The target is an SGNH/GDSL hydrolase family protein from Azospirillum.

Target sequence: MWSGAAAASALCPVPPGADSAAAGLTHSRAALAAGHPLTVVAMGSSSTEGVGATTITATYPAQLDAILEQRHAASAIQVLNKGIGGETAGANLVRFDKDVLAAKPDLVVWQVGTNDSFQKVPLDAFAATLRDGIARIRKTGADVILMNPQSFPGEAKVESYPAYASTVVALGRELDVPVLDRYRIMAWWLESRHFAADQVLSTDGLHLKDLSYRCLAEFVADMIDTPRVVSEKTAAR

Starting minibinder sequence: MRPVPSIAASLESDPIVRPGFFIFSKEDDELYYVFGQSEDGARFYLIREDDDTDFDFDNLDEDDADFEYDLETGEAYDLRR

Backbone model:
Amino acid sequence: MWSGAAAASALCPVPPGADSAAAGLTHSRAALAAGHPLTVVAMGSSSTEGVGATTITATYPAQLDAILEQRHAASAIQVLNKGIGGETAGANLVRFDKDVLAAKPDLVVWQVGTNDSFQKVPLDAFAATLRDGIARIRKTGADVILMNPQSFPGEAKVESYPAYASTVVALGRELDVPVLDRYRIMAWWLESRHFAADQVLSTDGLHLKDLSYRCLAEFVADMIDTPRVVSEKTAAR
Amino acid sequence: MRPVPSIAASLESDPIVRPGFFIFSKEDDELYYVFGQSEDGARFYLIREDDDTDFDFDNLDEDDADFEYDLETGEAYDLRR
């Protein structure tokens, strides 16, 4: 059985040299392989809630649910949307017991950083909050995927905005938590002109829309479905 | 009349905003925080990111507003003096 690098769909390209493969996620992958139910909590802010989507079914958590149901017909899939627009990572953490842990998820996808940058939350406090949330999720045996901020044309207005995106990536690397680096992907979409801004961002030039929500869902699904092979075996050097 | 067409344009074709989150205006390259709503629900209260004063985003009230958006007229107004 081939388990090569994750292939982005024709709709959702990734930068050269990037892939959607992810290490870990062993709890989620074992459940799917066994045909057991999978409960995912999508935690975050406006990109998780789905601000800019035309319908609730076009939000990324709803599209992720549909994709996983299609790919894993033997498993009962449930993706719970716990996004609340405008929230920082700290605000998310305040409601973790009620909205995340009480659901007993197999996987938490935690989208963070955009509002922390806008509200100028110190980077060390932001990182500490992420560490706390990740530890609380992992204590239950659940898997975690982090998702960093979107890139958007106006981001230069926000002081140090890219630093929040890179902090999530660095923390994921430190803690062995897979990261969907949507900042890098979306920056590349815009820079390479693969998409015009109005194809992937709402009229405010900040919030996503149906196509980009589809792509987030496909990327998360691909991370779940495409194990990262240990590099020593693939490098052969 | 003291309208702010850039804010109104950002909200007119995508009116999904409510208190507690940011909007970006492409016309003026400014980020606005929607922090409150009038008692009758007819108006939103906004501040612009990058004002001279740091705000405690959890403790804003309508007296702190720099702008308001009127849902009935679709117009935004500058409240600063």

All structures and outcomes below were predicted rather than measured, and real binding may differ.

## Trial 1: Positions 24 and 25

Should F24N+S25K be adopted, the prediction ran, the target would be held more weakly. In the binder's first strand, Phe24 had rested against target Phe152, Gly154 and Leu206, while Ser25 only grazed target Asp204. The variant could not be placed reliably, perhaps because a small amide covers that nonpolar patch poorly. The starting design remained the incumbent.

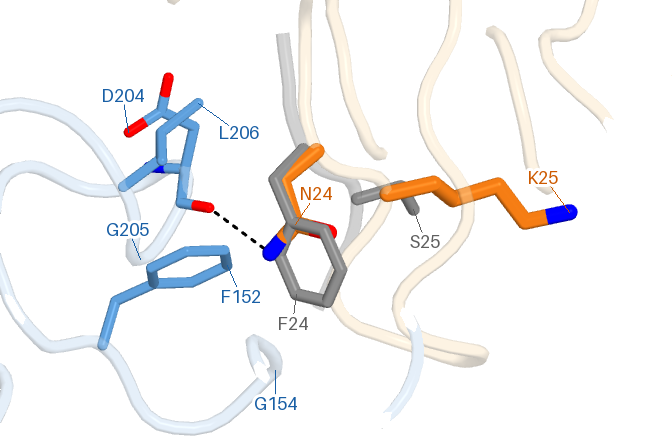
F24N+S25K, with old side chains gray, new ones orange, and target residues including Phe152, Asp204 and Leu206 blue. Throughout, dashed lines are the polar contacts of just the one model drawn; only those that persist from model to model count as bonds in the text.

## Trial 2: Positions 21 and 24

The F21Q+F24K variant was compared with the incumbent, and its predicted binding was judged worse. Binder Phe21, also in the first strand, had covered target Val51 and Gly85. Exchanging two aromatic rings for polar groups probably sacrificed hydrophobic packing, although no dependable complex emerged to show it.

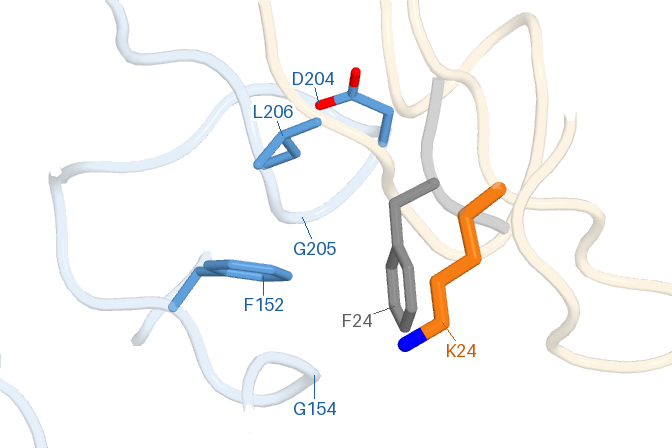
F24K, overlaid on the incumbent's pose, near target Phe152, Gly154 and Leu206.

## Trial 3: Position 10

The model indicated that S10I strengthened the interface, and the variant became the incumbent. In the binder's first helix, Ser10 had scarcely reached target Thr203, whereas Ile10 packed against target Asp204. The larger, branched side chain apparently outweighed a lost hydrogen bond from binder Lys26 to the Thr203 backbone.

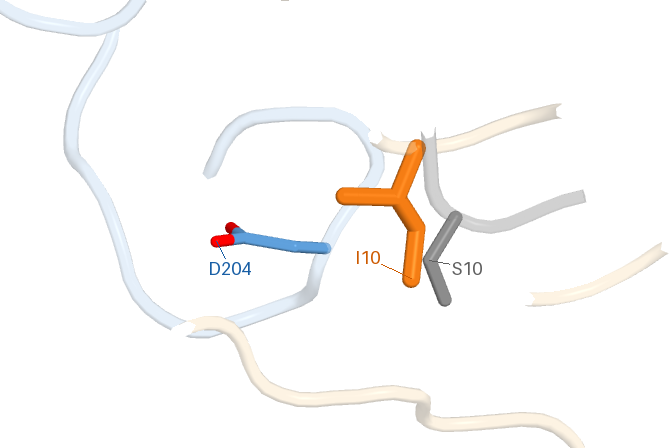
S10I beside target Asp204.

## Trial 4: Positions 14 and 22

D14S+F22I was flagged for a possible large loss of predicted affinity. Binder loop residue Asp14 had sat near the like charge of target Asp204, and strand residue Phe22 against target Phe118 and Gln119. Any relief of repulsion seemed insufficient, but the binder's placement was too uncertain to blame either substitution.

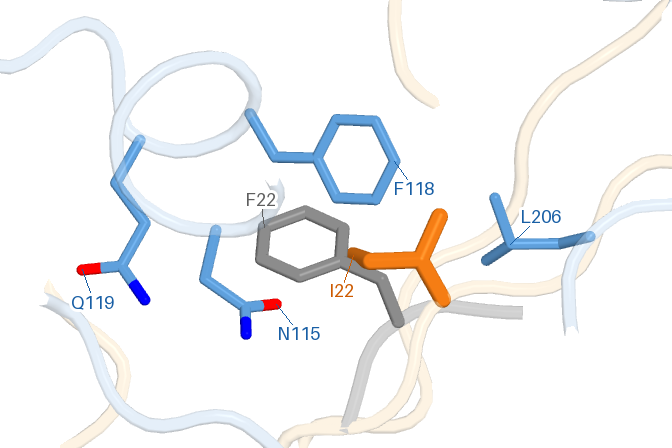
F22I with target Asn115, Phe118, Gln119 and Leu206.

## Trial 5: Positions 21 and 49

Introducing F21Y+E49I improved computed binding, and both substitutions were carried forward. Binder Tyr21 kept the packing against target Val51 and Gly85 while adding hydrogen bonds to target Glu49 and the Gly85 backbone, as a hydroxyl allows. The binder's own Glu49, in a loop, had formed a salt bridge with target Lys120; Ile49 merely brushed target Phe118, but the backbone of binder Asp51 now bonded to Lys120. Neither substitution was tested alone.

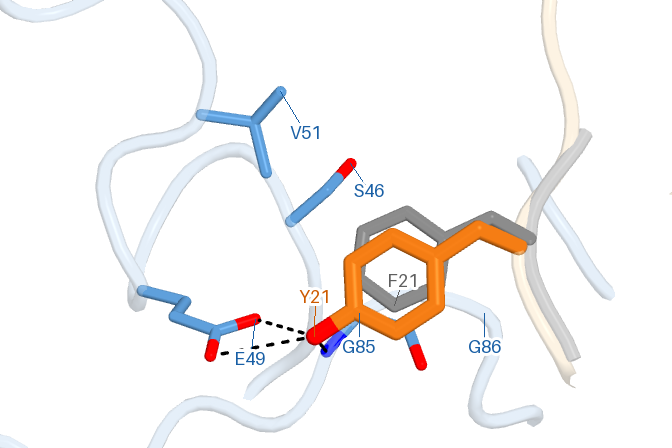
F21Y with target Glu49, Val51 and Gly85.

## Trial 6: Positions 21 and 23

Were Y21F+I23F adopted, the target was expected to be held about equally tightly, so the incumbent stayed. Binder Phe21 lacked the tyrosine's hydrogen bonds and lay against target Asp204 and His207. Along the strand, Phe23 packed against Asp204, which Ile23 had only skimmed, and Phe24 gained a backbone hydrogen bond to it. Gains and losses may have cancelled.

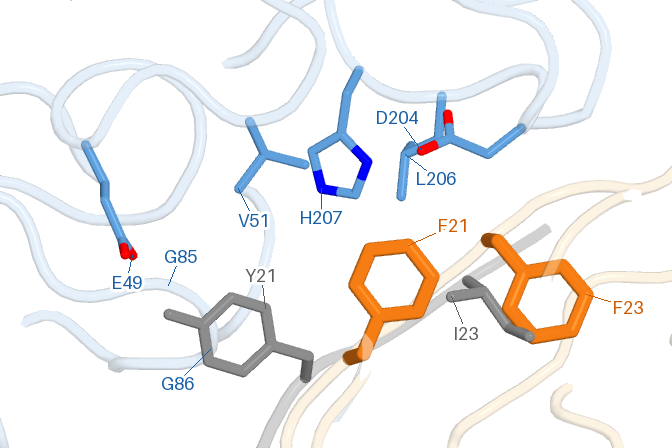
Y21F+I23F with target Glu49, Val51, Asp204 and His207.

## Trial 7: Positions 24, 29 and 31

Set against the incumbent, F24L+D29N+L31M was predicted to bind far worse, with no trustworthy arrangement. In the binder's second strand, Asp29 had bonded through its backbone to target Lys157, and Leu31 had contacted target Phe118. Positions 24 and 31 stayed nonpolar, suggesting that shape mattered too, although the lost charge at 29 could have contributed.

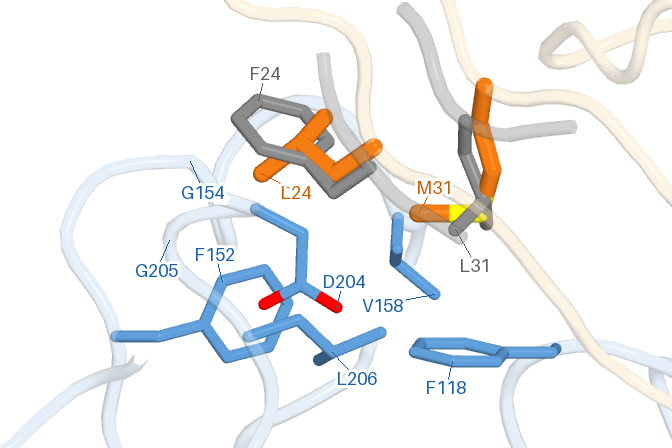
F24L+L31M with target Phe118, Phe152, Gly154 and Leu206.

## Trial 8: Positions 16 and 23

According to the model, I16V+I23N greatly weakened the interface, leaving its geometry unresolved. Binder loop residue Ile16 had leaned on target Val51, and Ile23 had lightly touched target Asp204 and Leu206. Such modest contacts did not readily explain the decline; asparagine may also have destabilized the strand.

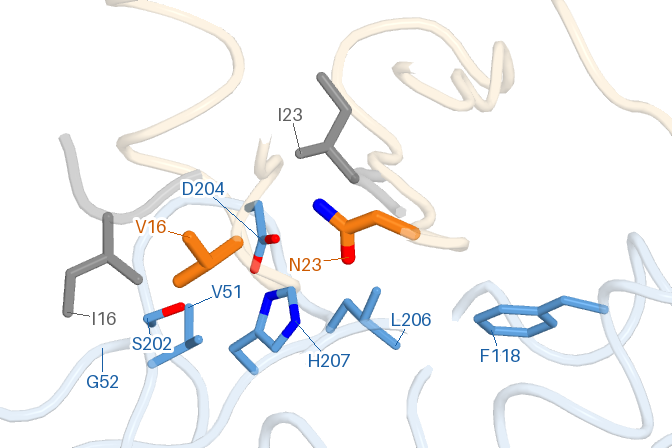
I16V+I23N, overlaid on the incumbent's pose, near target Val51, Asp204 and Leu206.

## Trial 9: Positions 49 to 51

I49Y+D50W+D51V drew a flag for a possible steep fall in modelled affinity. In this binder loop, Tyr49 engaged target Phe118 and Val158, and Val51 met target Glu159 without the former charge repulsion. However, Trp50 lost a backbone bond to target Lys120, binder Phe24 left target Leu206, and binder Glu30 lost its salt bridge to target Lys157. The bulkier loop may have gained contacts at its neighbours' expense.

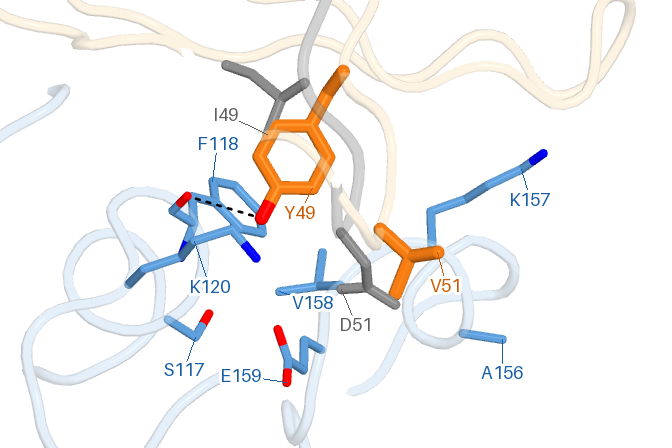
I49Y+D51V with target Phe118, Lys120, Lys157 and Glu159.

## Trial 10: Positions 18 and 31

Introducing R18G+L31V brought a sharp decline in predicted binding and no credible docking. Glycine could not replace the salt bridge from binder loop residue Arg18 to target Glu49, and the shorter binder Val31 might not reach target Phe118. Either loss could have been responsible.

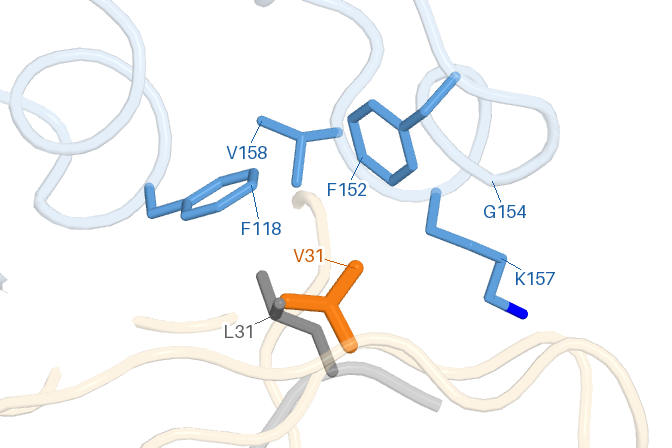
L31V with target Phe118, Phe152 and Lys157.

## Trial 11: Positions 26 and 51

With K26S+D51W adopted, the target would be held far more weakly, by the model's estimate. Binder loop residue Lys26 had only fringed target Asp204, whereas Asp51 had hydrogen-bonded to target Lys120 and Glu159. Tryptophan might have crowded that polar site, but the structure was too doubtful to tell.

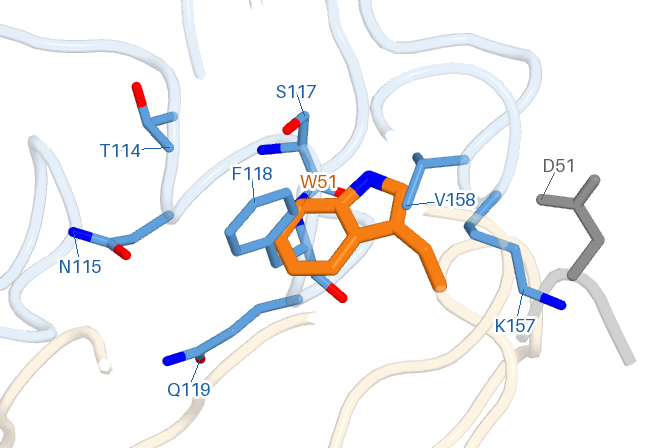
D51W, overlaid on the incumbent's pose, near target Phe118, Gln119 and Val158.

## Trial 12: Positions 18, 23 and 57

The R18Y+I23L+F57A variant was assessed against the incumbent, and its computed binding was worse. Binder Tyr18 traded the salt bridge with target Glu49 for packing against target Gly85, and binder Tyr21 lost its hydrogen bonds to both. Binder Leu23 remained peripheral, while Ala57 retained little of the Phe57 loop contact with target Gln119. Lost polar bonds and lost packing both plausibly contributed.

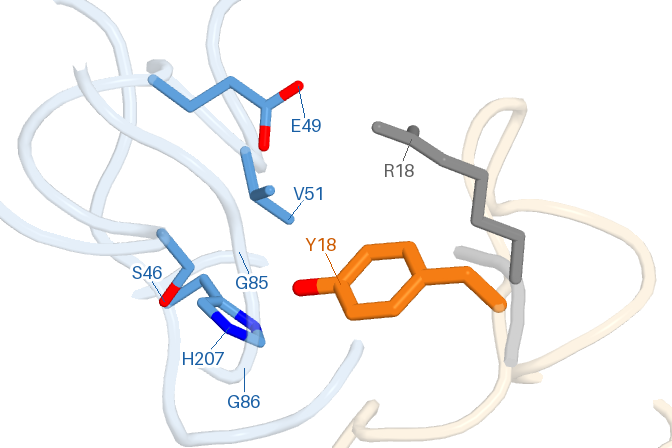
R18Y with target Glu49, Val51 and Gly85.

## Trial 13: Position 10

The model reported that I10K severely weakened the interface. Binder Lys10 still packed against target Asp204 and added a hydrogen bond to the target's Thr203 backbone, while binder Tyr21 lost its bond to target Gly85. These contacts hardly accounted for so large an effect, but placing a positive charge near an aspartate was evidently no guarantee of improvement.

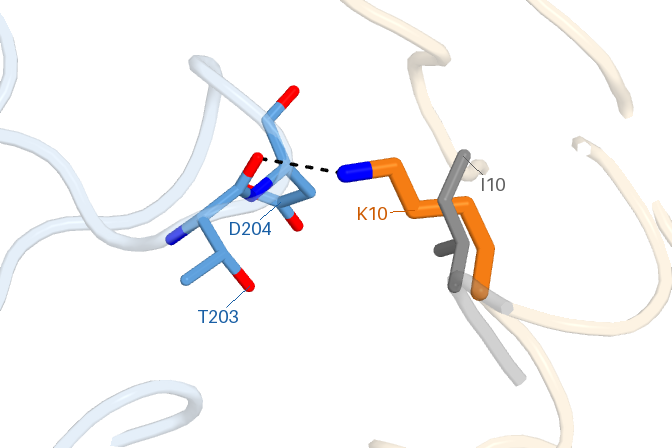
I10K beside target Thr203 and Asp204.

## Trial 14: Positions 23, 51 and 57

The flag on I23W+D51H+F57R was a possible major loss of predicted affinity, and no convincing binding mode was found. Binder Trp23 may have been too large beside target Asp204 and Leu206. Alternatively, the loop substitutions may have disturbed bonds to target Lys120 and Glu159, or packing against target Gln119.

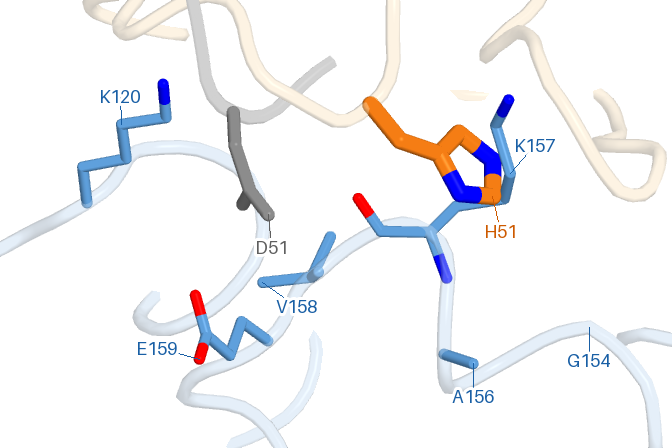
D51H, overlaid on the incumbent's pose, near target Lys120, Lys157 and Glu159.

## Trial 15: Positions 16, 22 and 23

Introducing I16D+F22T+I23F gave a large improvement in modelled binding and a new incumbent. Binder Asp16 maintained contact with target Val51. The smaller Thr22 kept target Phe118 and exchanged target Asn115 and Gln119 for Leu206, while binder Phe23 packed against target Asp204. Binder Tyr21 gave up target Val51 and its earlier hydrogen bonds, instead bonding to Asp204 and resting against target His207.

Position 21 had shifted similarly alongside I23F in trial 6, but without a hydroxyl to offer. The strand may therefore have settled more favorably here, although no single substitution could be credited.

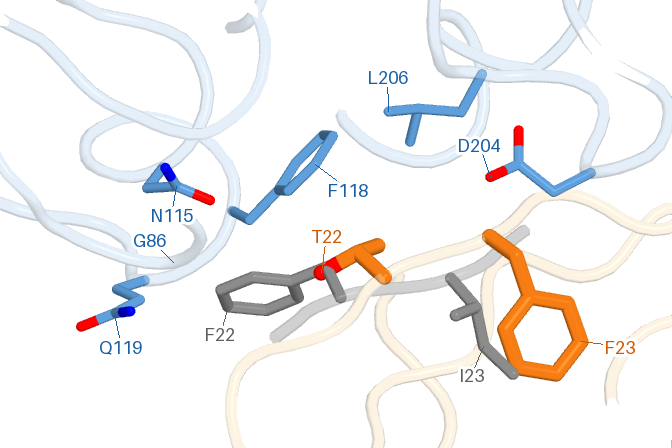
F22T+I23F with target Phe118, Gln119, Asp204 and Leu206.

## The resulting design

The best design carried S10I+I16D+F21Y+F22T+I23F+E49I. It was predicted to bind far better than the start, through a confidently modelled interface.

Final sequence: MRPVPSIAAILESDPDVRPGYTFFSKEDDELYYVFGQSEDGARFYLIRIDDDTDFDFDNLDEDDADFEYDLETGEAYDLRR

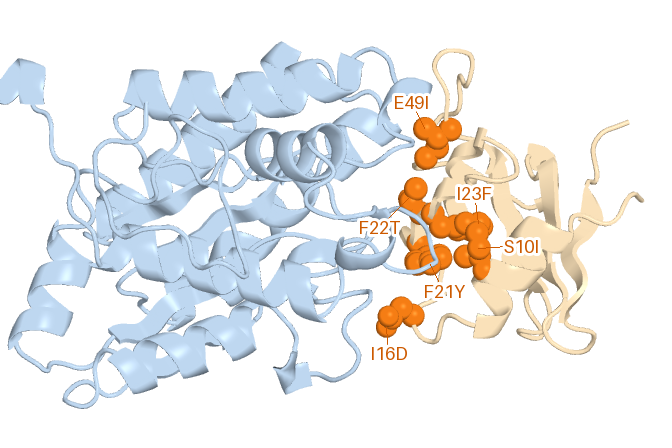
The final complex, with the target pale blue, the binder pale orange, and side chains differing from the start as orange spheres.

The predictions favored an aromatic first strand on the binder: Tyr21 and Phe23 against target Asp204, and Phe24 over target Phe152, Pro153 and Gly154. Between them, a compact Thr22 fitted target Phe118 and Leu206. Nonpolar binder residues extended the interface, with Ile10 at target Asp204, Leu31 and Ile49 at target Phe118, and Phe57 at target Gln119. Binder Arg18 and Glu30 supplied opposite charges for target Glu49 and Lys157, respectively, and the loop backbone around binder Asp51 bonded to target Lys120.

The predictions disfavored lysine at binder position 10, and variants that replaced Arg18, Phe24, Leu31 or Phe57, or put bulky rings at 50 or 51. Only the lysine was tested alone, so the other cautions rested on combinations.